# Substitutions in a minibinder against a NET domain-containing protein

The target is a NET domain-containing protein from a viral metagenome.

Target sequence: MTNDNQEIENKDLTTKFYSSSILIKNINNLDLVYILKTQHLDMHFVINYIMNKEYQIMPNEEDIDIHDIIRCQPHLKQCDIIREYNERWHATR

Starting binder: NEKLTESERFVTQKTIYRLALERRRRLGGGAYLYYNPETGKYELRDEETGEALSPPKDIDFENITLEQFLEIRAFLQQ

Here is the predicted structure of the unmutated complex.
Amino acid sequence: MTNDNQEIENKDLTTKFYSSSILIKNINNLDLVYILKTQHLDMHFVINYIMNKEYQIMPNEEDIDIHDIIRCQPHLKQCDIIREYNERWHATR
Amino acid sequence: NEKLTESERFVTQKTIYRLALERRRRLGGGAYLYYNPETGKYELRDEETGEALSPPKDIDFENITLEQFLEIRAFLQQ
Repeated sequence: MTNDNQEIENKDLTTKFYSSSILIKNINNLDLVYILKTQHLDMHFVINYIMNKEYQIMPNEEDIDIHDIIRCQPHLKQCDIIREYNERWHATR
Repeated sequence: NEKLTESERFVTQKTIYRLALERRRRLGGGAYLYYNPETGKYELRDEETGEALSPPKDIDFENITLEQFLEIRAFLQQ
């Protein structure tokens, strides 16, 4: 059984790495900027939560741009992020 | 009255932003939070008129009490 019921807060992010499942369950209580700076994130999390306007609640979370993401998550390639973002969020713009 | 911890203040602030956004979706332009740099406090304002809403006009997230939070939440959820 995974520890999906674990409650975490921003200060916990600086001490350990957490699974995407735990981060998602706690996401409304966490600062996306802290998550981005402290955790190892896969492409799915970045596209669907970090870059998702529905989860960018605070003004500082709205300011996250692709250069911040690449700096904090160097295992992700910019071209892949751009492609996945456009596929997920491409609309009538 | 004990002050909220840093984590509790963050959660409180994020919750109020979320409730204001949910109100905007429900009412089509409802309330938004305006940061007043002259006072260092936030105000709930009507998106269409720009007028401050009640209660209370001046929200200090560093010193917000549970009672103040509950009042703001009740207002935003109307």

All structures and binding changes here are computed predictions for each variant, not measurements.

## Gln13Lys + Glu43Val

Computed binding goes up with Gln13Lys + Glu43Val. Position 13, on the binder's first helix, rests against the target's Met58 as either glutamine or lysine. Position 43, on the second strand, has no lasting contact before or after.

Both substitutions make the binder more positive, which may suit the target's glutamates near Met58, but neither can be credited separately. Both carry forward.

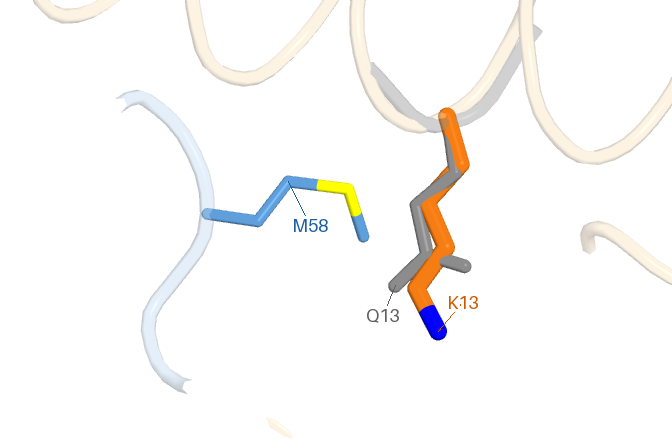
Gln13Lys beside target Met58, with the old side chain in gray, the new one in orange and the target's residues in blue. In every panel, a dashed line is a polar contact in that particular model; the description keeps to bonds found in a majority of the models.

## Lys14Ala + Arg18Tyr

Lys14Ala + Arg18Tyr falls far behind the best design so far in the prediction. The binder's Lys14 lies against target Asn28, Ile57 and Met58, hydrogen bonds to the Leu30 backbone and forms a salt bridge with Glu61. Arg18, one helical turn along, touches target Ile57.

The variant cannot be placed reliably on the target, so its contacts are unknown. Alanine has neither lysine's reach nor its charge, a likely cause, although Tyr18 may contribute.

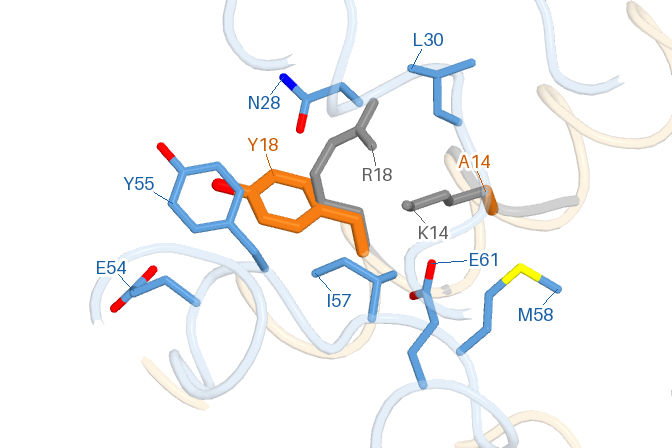
Lys14Ala + Arg18Tyr laid onto the earlier pose, with target Asn28, Leu30, Ile57, Met58 and Glu61 among the residues drawn.

## Tyr17Ser + Leu21Ile

Tyr17Ser + Leu21Ile is expected to hurt badly. On the first helix, the binder's Tyr17 covers target Met58 and Pro59, while Leu21 only grazes Ile57. The variant has no trustworthy bound arrangement.

An aromatic ring is a good partner for methionine and proline, and serine is too small to replace it. That is the more plausible problem, though branched isoleucine is also less favorable in a helix than leucine.

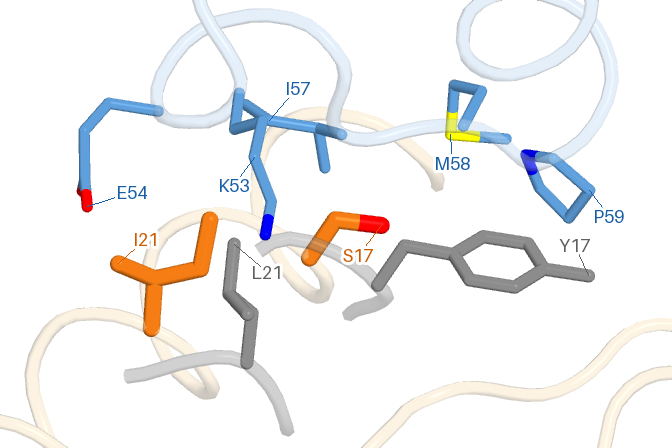
Tyr17Ser + Leu21Ile near target Lys53, Glu54, Ile57, Met58 and Pro59.

## Leu21Lys

Leu21Lys comes out ahead in the prediction. Where leucine just brushed target Ile57, lysine hydrogen bonds to the backbone of target Lys53 and Gln56.

This loop appears to offer carbonyl oxygens that a long, flexible side chain with a positive tip can reach. As the only substitution, Lys21 gets the credit, and it joins the best design so far.

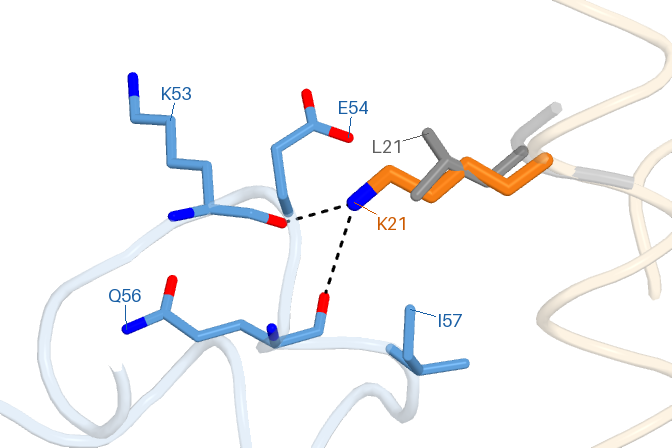
Leu21Lys beside target Lys53, Glu54, Gln56 and Ile57.

## Arg73Val

Arg73Val leaves computed binding about where it was. Neither side chain at this position on the binder's second helix engages the target consistently, so there is little to gain or lose. Arg73 stays.

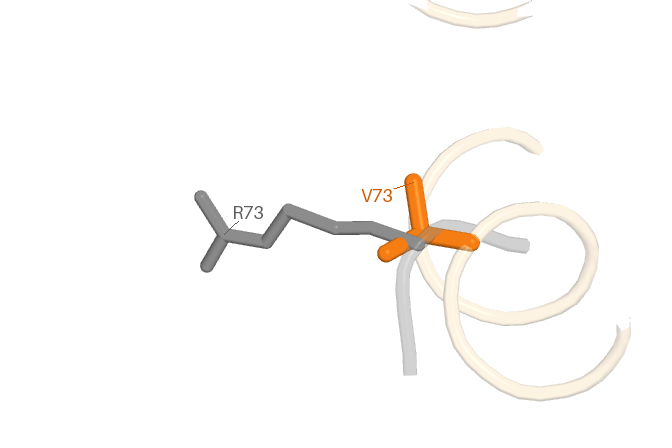
Arg73Val, with no target residue close enough to draw.

## Arg18Ser + Lys21Tyr

Computed binding drops sharply with Arg18Ser + Lys21Tyr. In the best design so far, the binder's Arg18 hydrogen bonds to the backbone of target Asn28 and leans on Asn28 and Ile57. Lys21 holds the backbone of target Lys53 and Gln56.

The variant's placement is too uncertain to read. Serine is short, tyrosine is bulky and neither is charged, so both backbone grips are probably compromised.

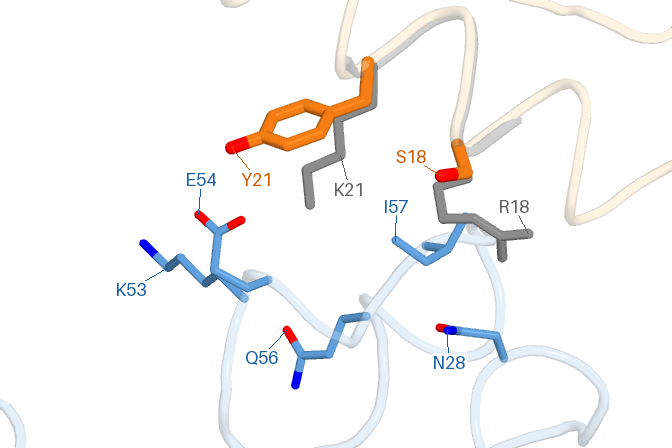
Lys21Tyr + Arg18Ser laid onto the earlier pose, near target Asn28, Lys53, Glu54, Gln56 and Ile57.

## Lys13Glu + Lys14Arg + Lys21Arg

The prediction puts Lys13Glu + Lys14Arg + Lys21Arg behind. The binder's Glu13 still touches target Met58. Arg14 keeps the Glu61 salt bridge and contact with Ile57 and Met58, but its backbone partners on the target shift from Ile27 and Leu30 to Asn28 and Tyr55. Arg21 bonds to the backbone of target Lys53 and Glu54, giving up Gln56, and rests against Glu54. The binder's Phe10 also loses target Met58.

Arginine's broader tip may fit these sites less well, or the charge reversal at 13 may be responsible.

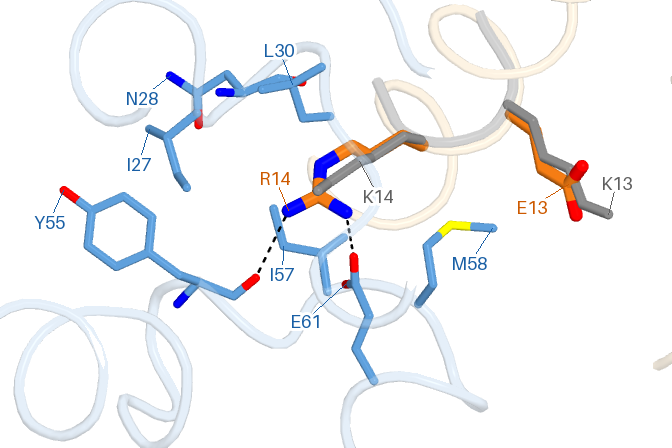
Lys14Arg + Lys13Glu among target Ile27, Asn28, Leu30, Tyr55, Ile57, Met58 and Glu61.

## Lys13Glu + Tyr35Leu

Lys13Glu + Tyr35Leu is expected to hurt. Glu13 keeps its contact with target Met58, and position 35, on the binder's first strand, stays out of the interface. The binder's Phe10 again loses Met58, and Lys14 loses its bond to the target's Ile27 backbone.

Both Glu13 variants fall behind, which suggests that negative charge is unwelcome here, although neither isolates it.

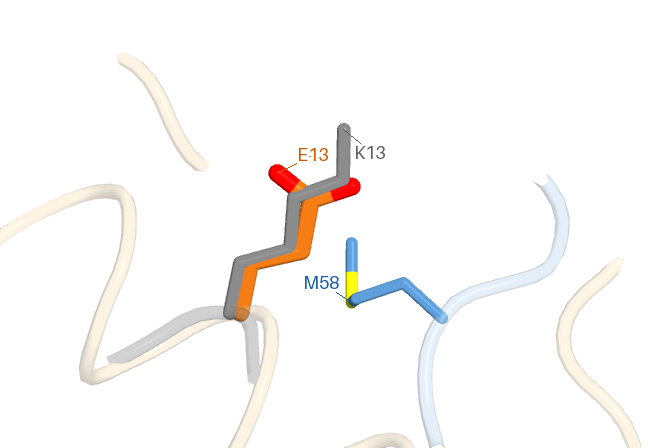
Lys13Glu beside target Met58.

## Tyr32Lys + Tyr35Glu + Glu62Asp

With Tyr32Lys + Tyr35Glu + Glu62Asp, computed binding goes up. The binder's positions 32 and 35 are on its first strand, and its position 62 is in a loop. None has a persistent target contact before or after, so the contacts don't explain the gain. All three enter the best design so far as a set.

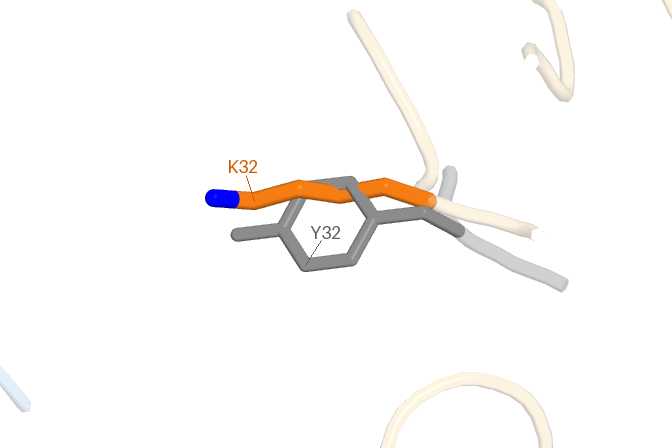
Tyr32Lys, with no target residue within drawing range.

## Lys21Phe

Lys21Phe lowers computed binding. The ring settles against target Glu54 and Ile57, but it cannot make lysine's hydrogen bonds to the Lys53 and Gln56 backbone. The binder's Lys14 also loses touch with target Ile57.

Lysine has now beaten both leucine and phenylalanine in single substitutions, so this site seems to value a charged hydrogen bond donor over hydrophobic bulk.

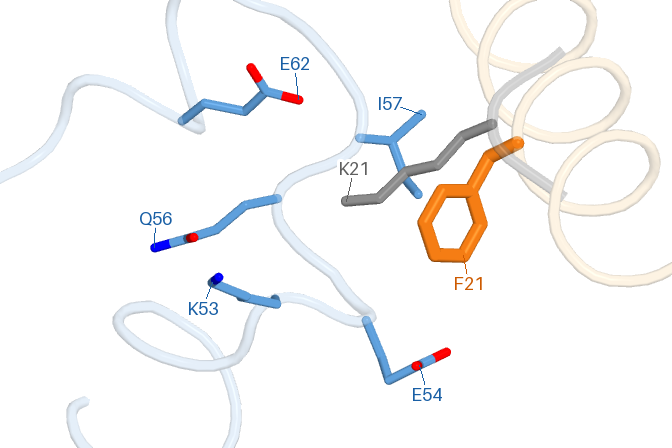
Lys21Phe near target Lys53, Glu54, Gln56, Ile57 and Glu62.

## Val11Gln + Arg18Ser + Lys21Asn

Val11Gln + Arg18Ser + Lys21Asn comes out far behind in the prediction. On the first helix, Gln11 keeps valine's contact with target Asn29 and adds a hydrogen bond to it. Ser18 retains target Ile57 but loses Asn28, and Asn21 bonds to the Ile57 backbone instead of Lys53 and Gln56. The binder's Lys13 also loses target Met58, and its Arg25 loses a salt bridge with target Glu54.

The new hydrogen bonds do not compensate. Short, neutral residues at 18 and 21 probably hold this end of the helix less well.

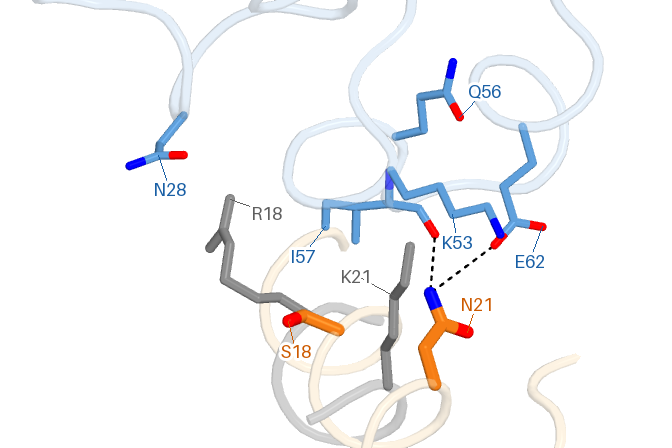
Lys21Asn + Arg18Ser near target Asn28, Lys53, Gln56, Ile57 and Glu62.

## Ala31Pro + Arg73Val

Ala31Pro + Arg73Val makes little difference to computed binding. Both binder positions, on the first strand and second helix, remain outside the interface. Since Val73 alone was neutral earlier, proline appears tolerated at 31. Neither is kept.

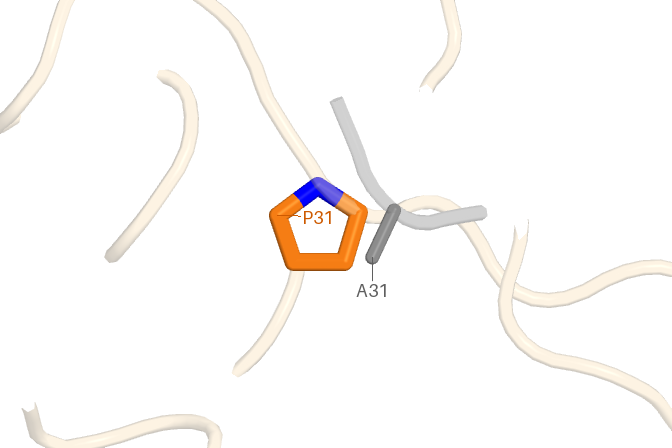
Ala31Pro, with no target residue near enough to show.

## Thr12Ala + Asp58Glu

The prediction for Thr12Ala + Asp58Glu is about level with the best design so far, and neither is adopted. The binder's position 12, on the first helix, and position 58, in a loop, have no regular target partner in either form. Its Lys13 slips off target Met58 without evident cost, hinting that this contact is a minor one.

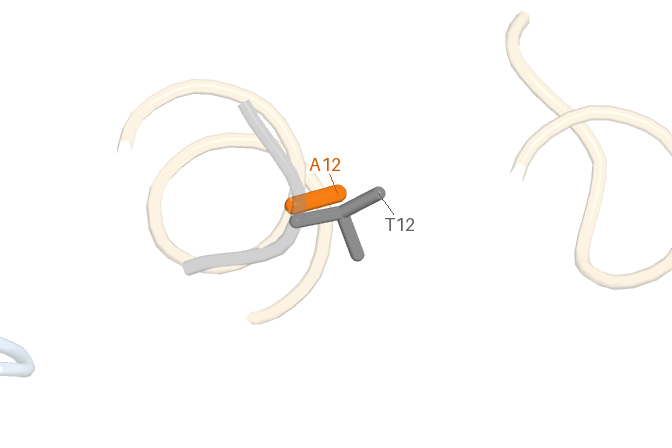
Thr12Ala, with no target residue close enough to draw.

## Arg23Ala

Computed binding goes down with Arg23Ala. Although this position is on the binder's first helix, neither arginine nor alanine has a sustained target contact, so the contacts offer no explanation. Arginine might support the binder's fold or supply useful positive charge at a distance. It stays.

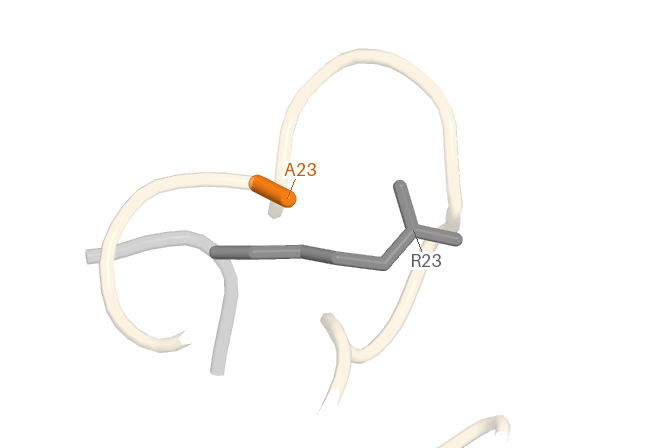
Arg23Ala, with no target residue within drawing range.

## Val11Ser + Arg18Met

Val11Ser + Arg18Met is expected to hurt. The binder's Ser11 swaps valine's snug contact with target Asn29 for a hydrogen bond. Met18 still reaches target Ile57 but loses Asn28, including the bond to its backbone.

Methionine imitates arginine's long stem without its hydrogen-bonding tip. Every variant lacking Arg18 has fallen behind, which points to that tip being useful, though another substitution has always been present.

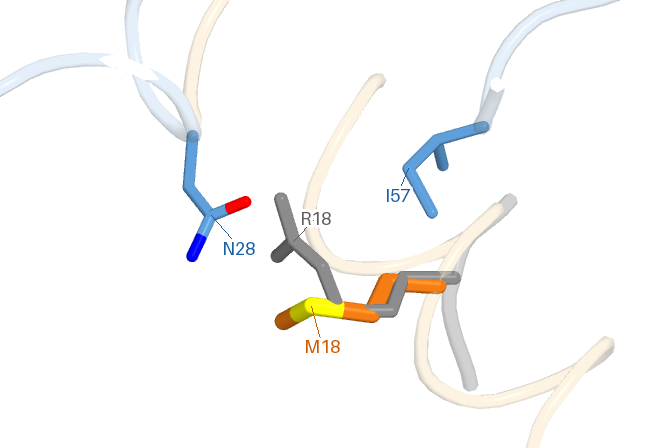
Arg18Met beside target Asn28 and Ile57.

## Ala31Pro + Gln68Glu

Computed binding hardly moves with Ala31Pro + Gln68Glu. Neither the binder's strand position 31 nor position 68 on its second helix engages the target, before or after. Both substitutions look tolerable, but neither carries forward.

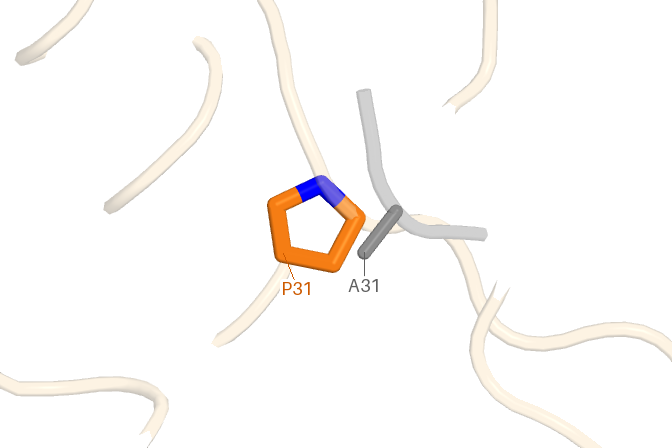
Ala31Pro, with no target residue near enough to show.

## Ser54Pro + Gln68Glu

Ser54Pro + Gln68Glu sends computed binding far down. Neither position has a lasting target contact in either design. Elsewhere, the binder's Phe75 comes to rest against target Pro59, and Lys13 loses target Met58.

Glu68 seemed harmless alongside Pro31, so suspicion falls on Pro54. It makes a run of three prolines in a binder loop, which could stiffen the loop and shift the fold. The contacts alone don't account for a drop this large.

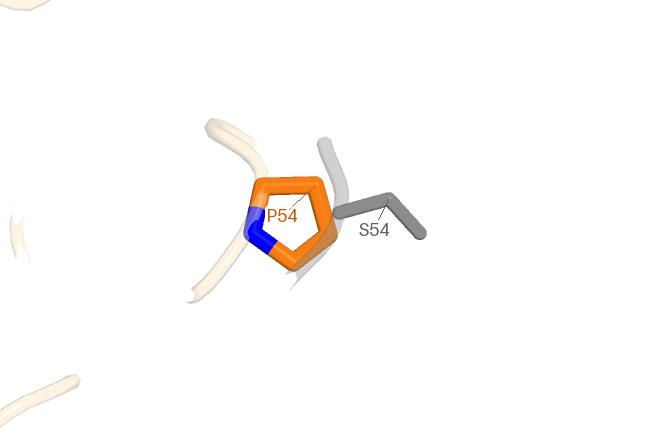
Ser54Pro with the old binder laid onto the new pose and no target residue close enough to draw.

## Phe10Leu + Lys13Ile + Tyr17Leu

Phe10Leu + Lys13Ile + Tyr17Leu is expected to hurt severely. These first-helix positions all meet target Met58 in the best design so far. Phe10 also spans target Asn29, Leu30 and Asp31, and Tyr17 covers Pro59.

No dependable bound arrangement emerges for the variant. The replacements are all hydrophobic, so hydrophobicity alone seems insufficient. The broad, flat rings may be what fits, although the lost charge at 13 could also matter.

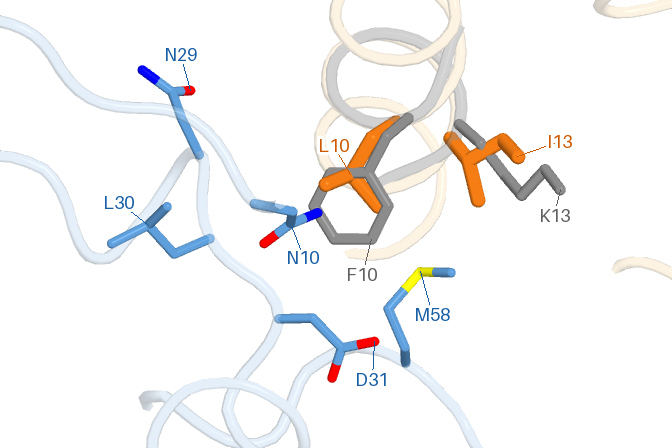
Phe10Leu + Lys13Ile laid onto the earlier pose, near target Asn10, Asn29, Leu30, Asp31 and Met58.

## Pro37Lys + Glu48Lys

Pro37Lys + Glu48Lys ties roughly with the best design so far in the prediction and is not kept. Both positions are in binder loops and stay out of the interface. The added positive charge brings no gain, so any benefit from charge probably depends on where it sits.

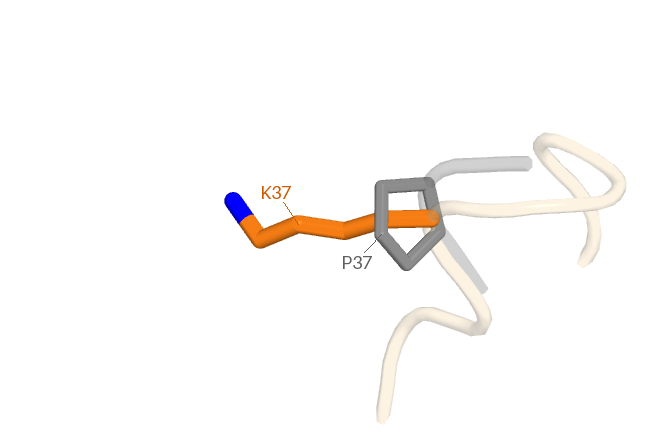
Pro37Lys, with no target residue within drawing range.

## The resulting design

The best design overall carries Gln13Lys + Leu21Lys + Tyr32Lys + Tyr35Glu + Glu43Val + Glu62Asp. Its computed binding is far above the starting binder's, and its interface is predicted with confidence.

Final binder: NEKLTESERFVTKKTIYRLAKERRRRLGGGAKLYENPETGKYVLRDEETGEALSPPKDIDFDNITLEQFLEIRAFLQQ

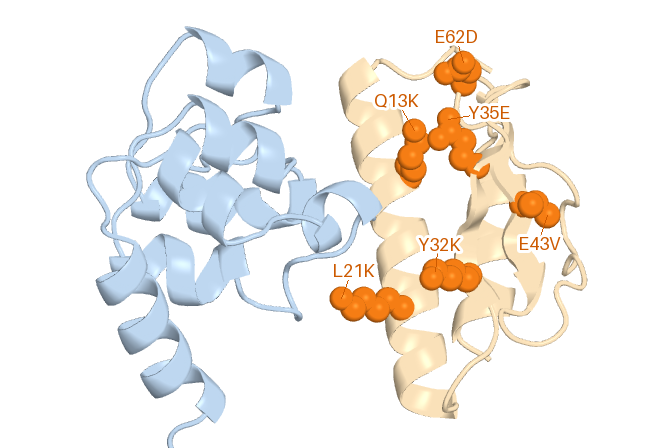
The whole final complex, with the target in pale blue, the binder in pale orange and side chains that differ from the start as orange spheres.

## What this target wants from a binder

The predictions favor one helix laid across the target's Asn28 to Asp31 and Lys53 to Glu61 stretches. Around target Met58, they favor aromatic rings at binder positions 10 and 17, with Lys13 alongside.

They also favor long, positive side chains that reach the target's backbone. The binder's Lys14 bonds to target Leu30 and pairs with Glu61, Arg18 bonds to Asn28 while leaning on Ile57, and Lys21 bonds to Lys53 and Gln56. Lys21 has the cleanest support, since the evidence for the others comes from combined substitutions.

At the edges, the binder's Ser7 hydrogen bonds to target Glu9, Val11 sits against Asn29, and Arg25 pairs with Glu54. Ser7 and Arg25 were never varied, so their importance is untested.

The predictions argue against short or uncharged replacements at binder positions 14, 18 and 21, giving up the rings at 10 and 17, and glutamate at 13. Even swapping Lys14 and Lys21 for arginine is doubtful. Away from the interface, several changes are tolerated, but Arg23 is worth keeping and proline at 54 is probably best avoided.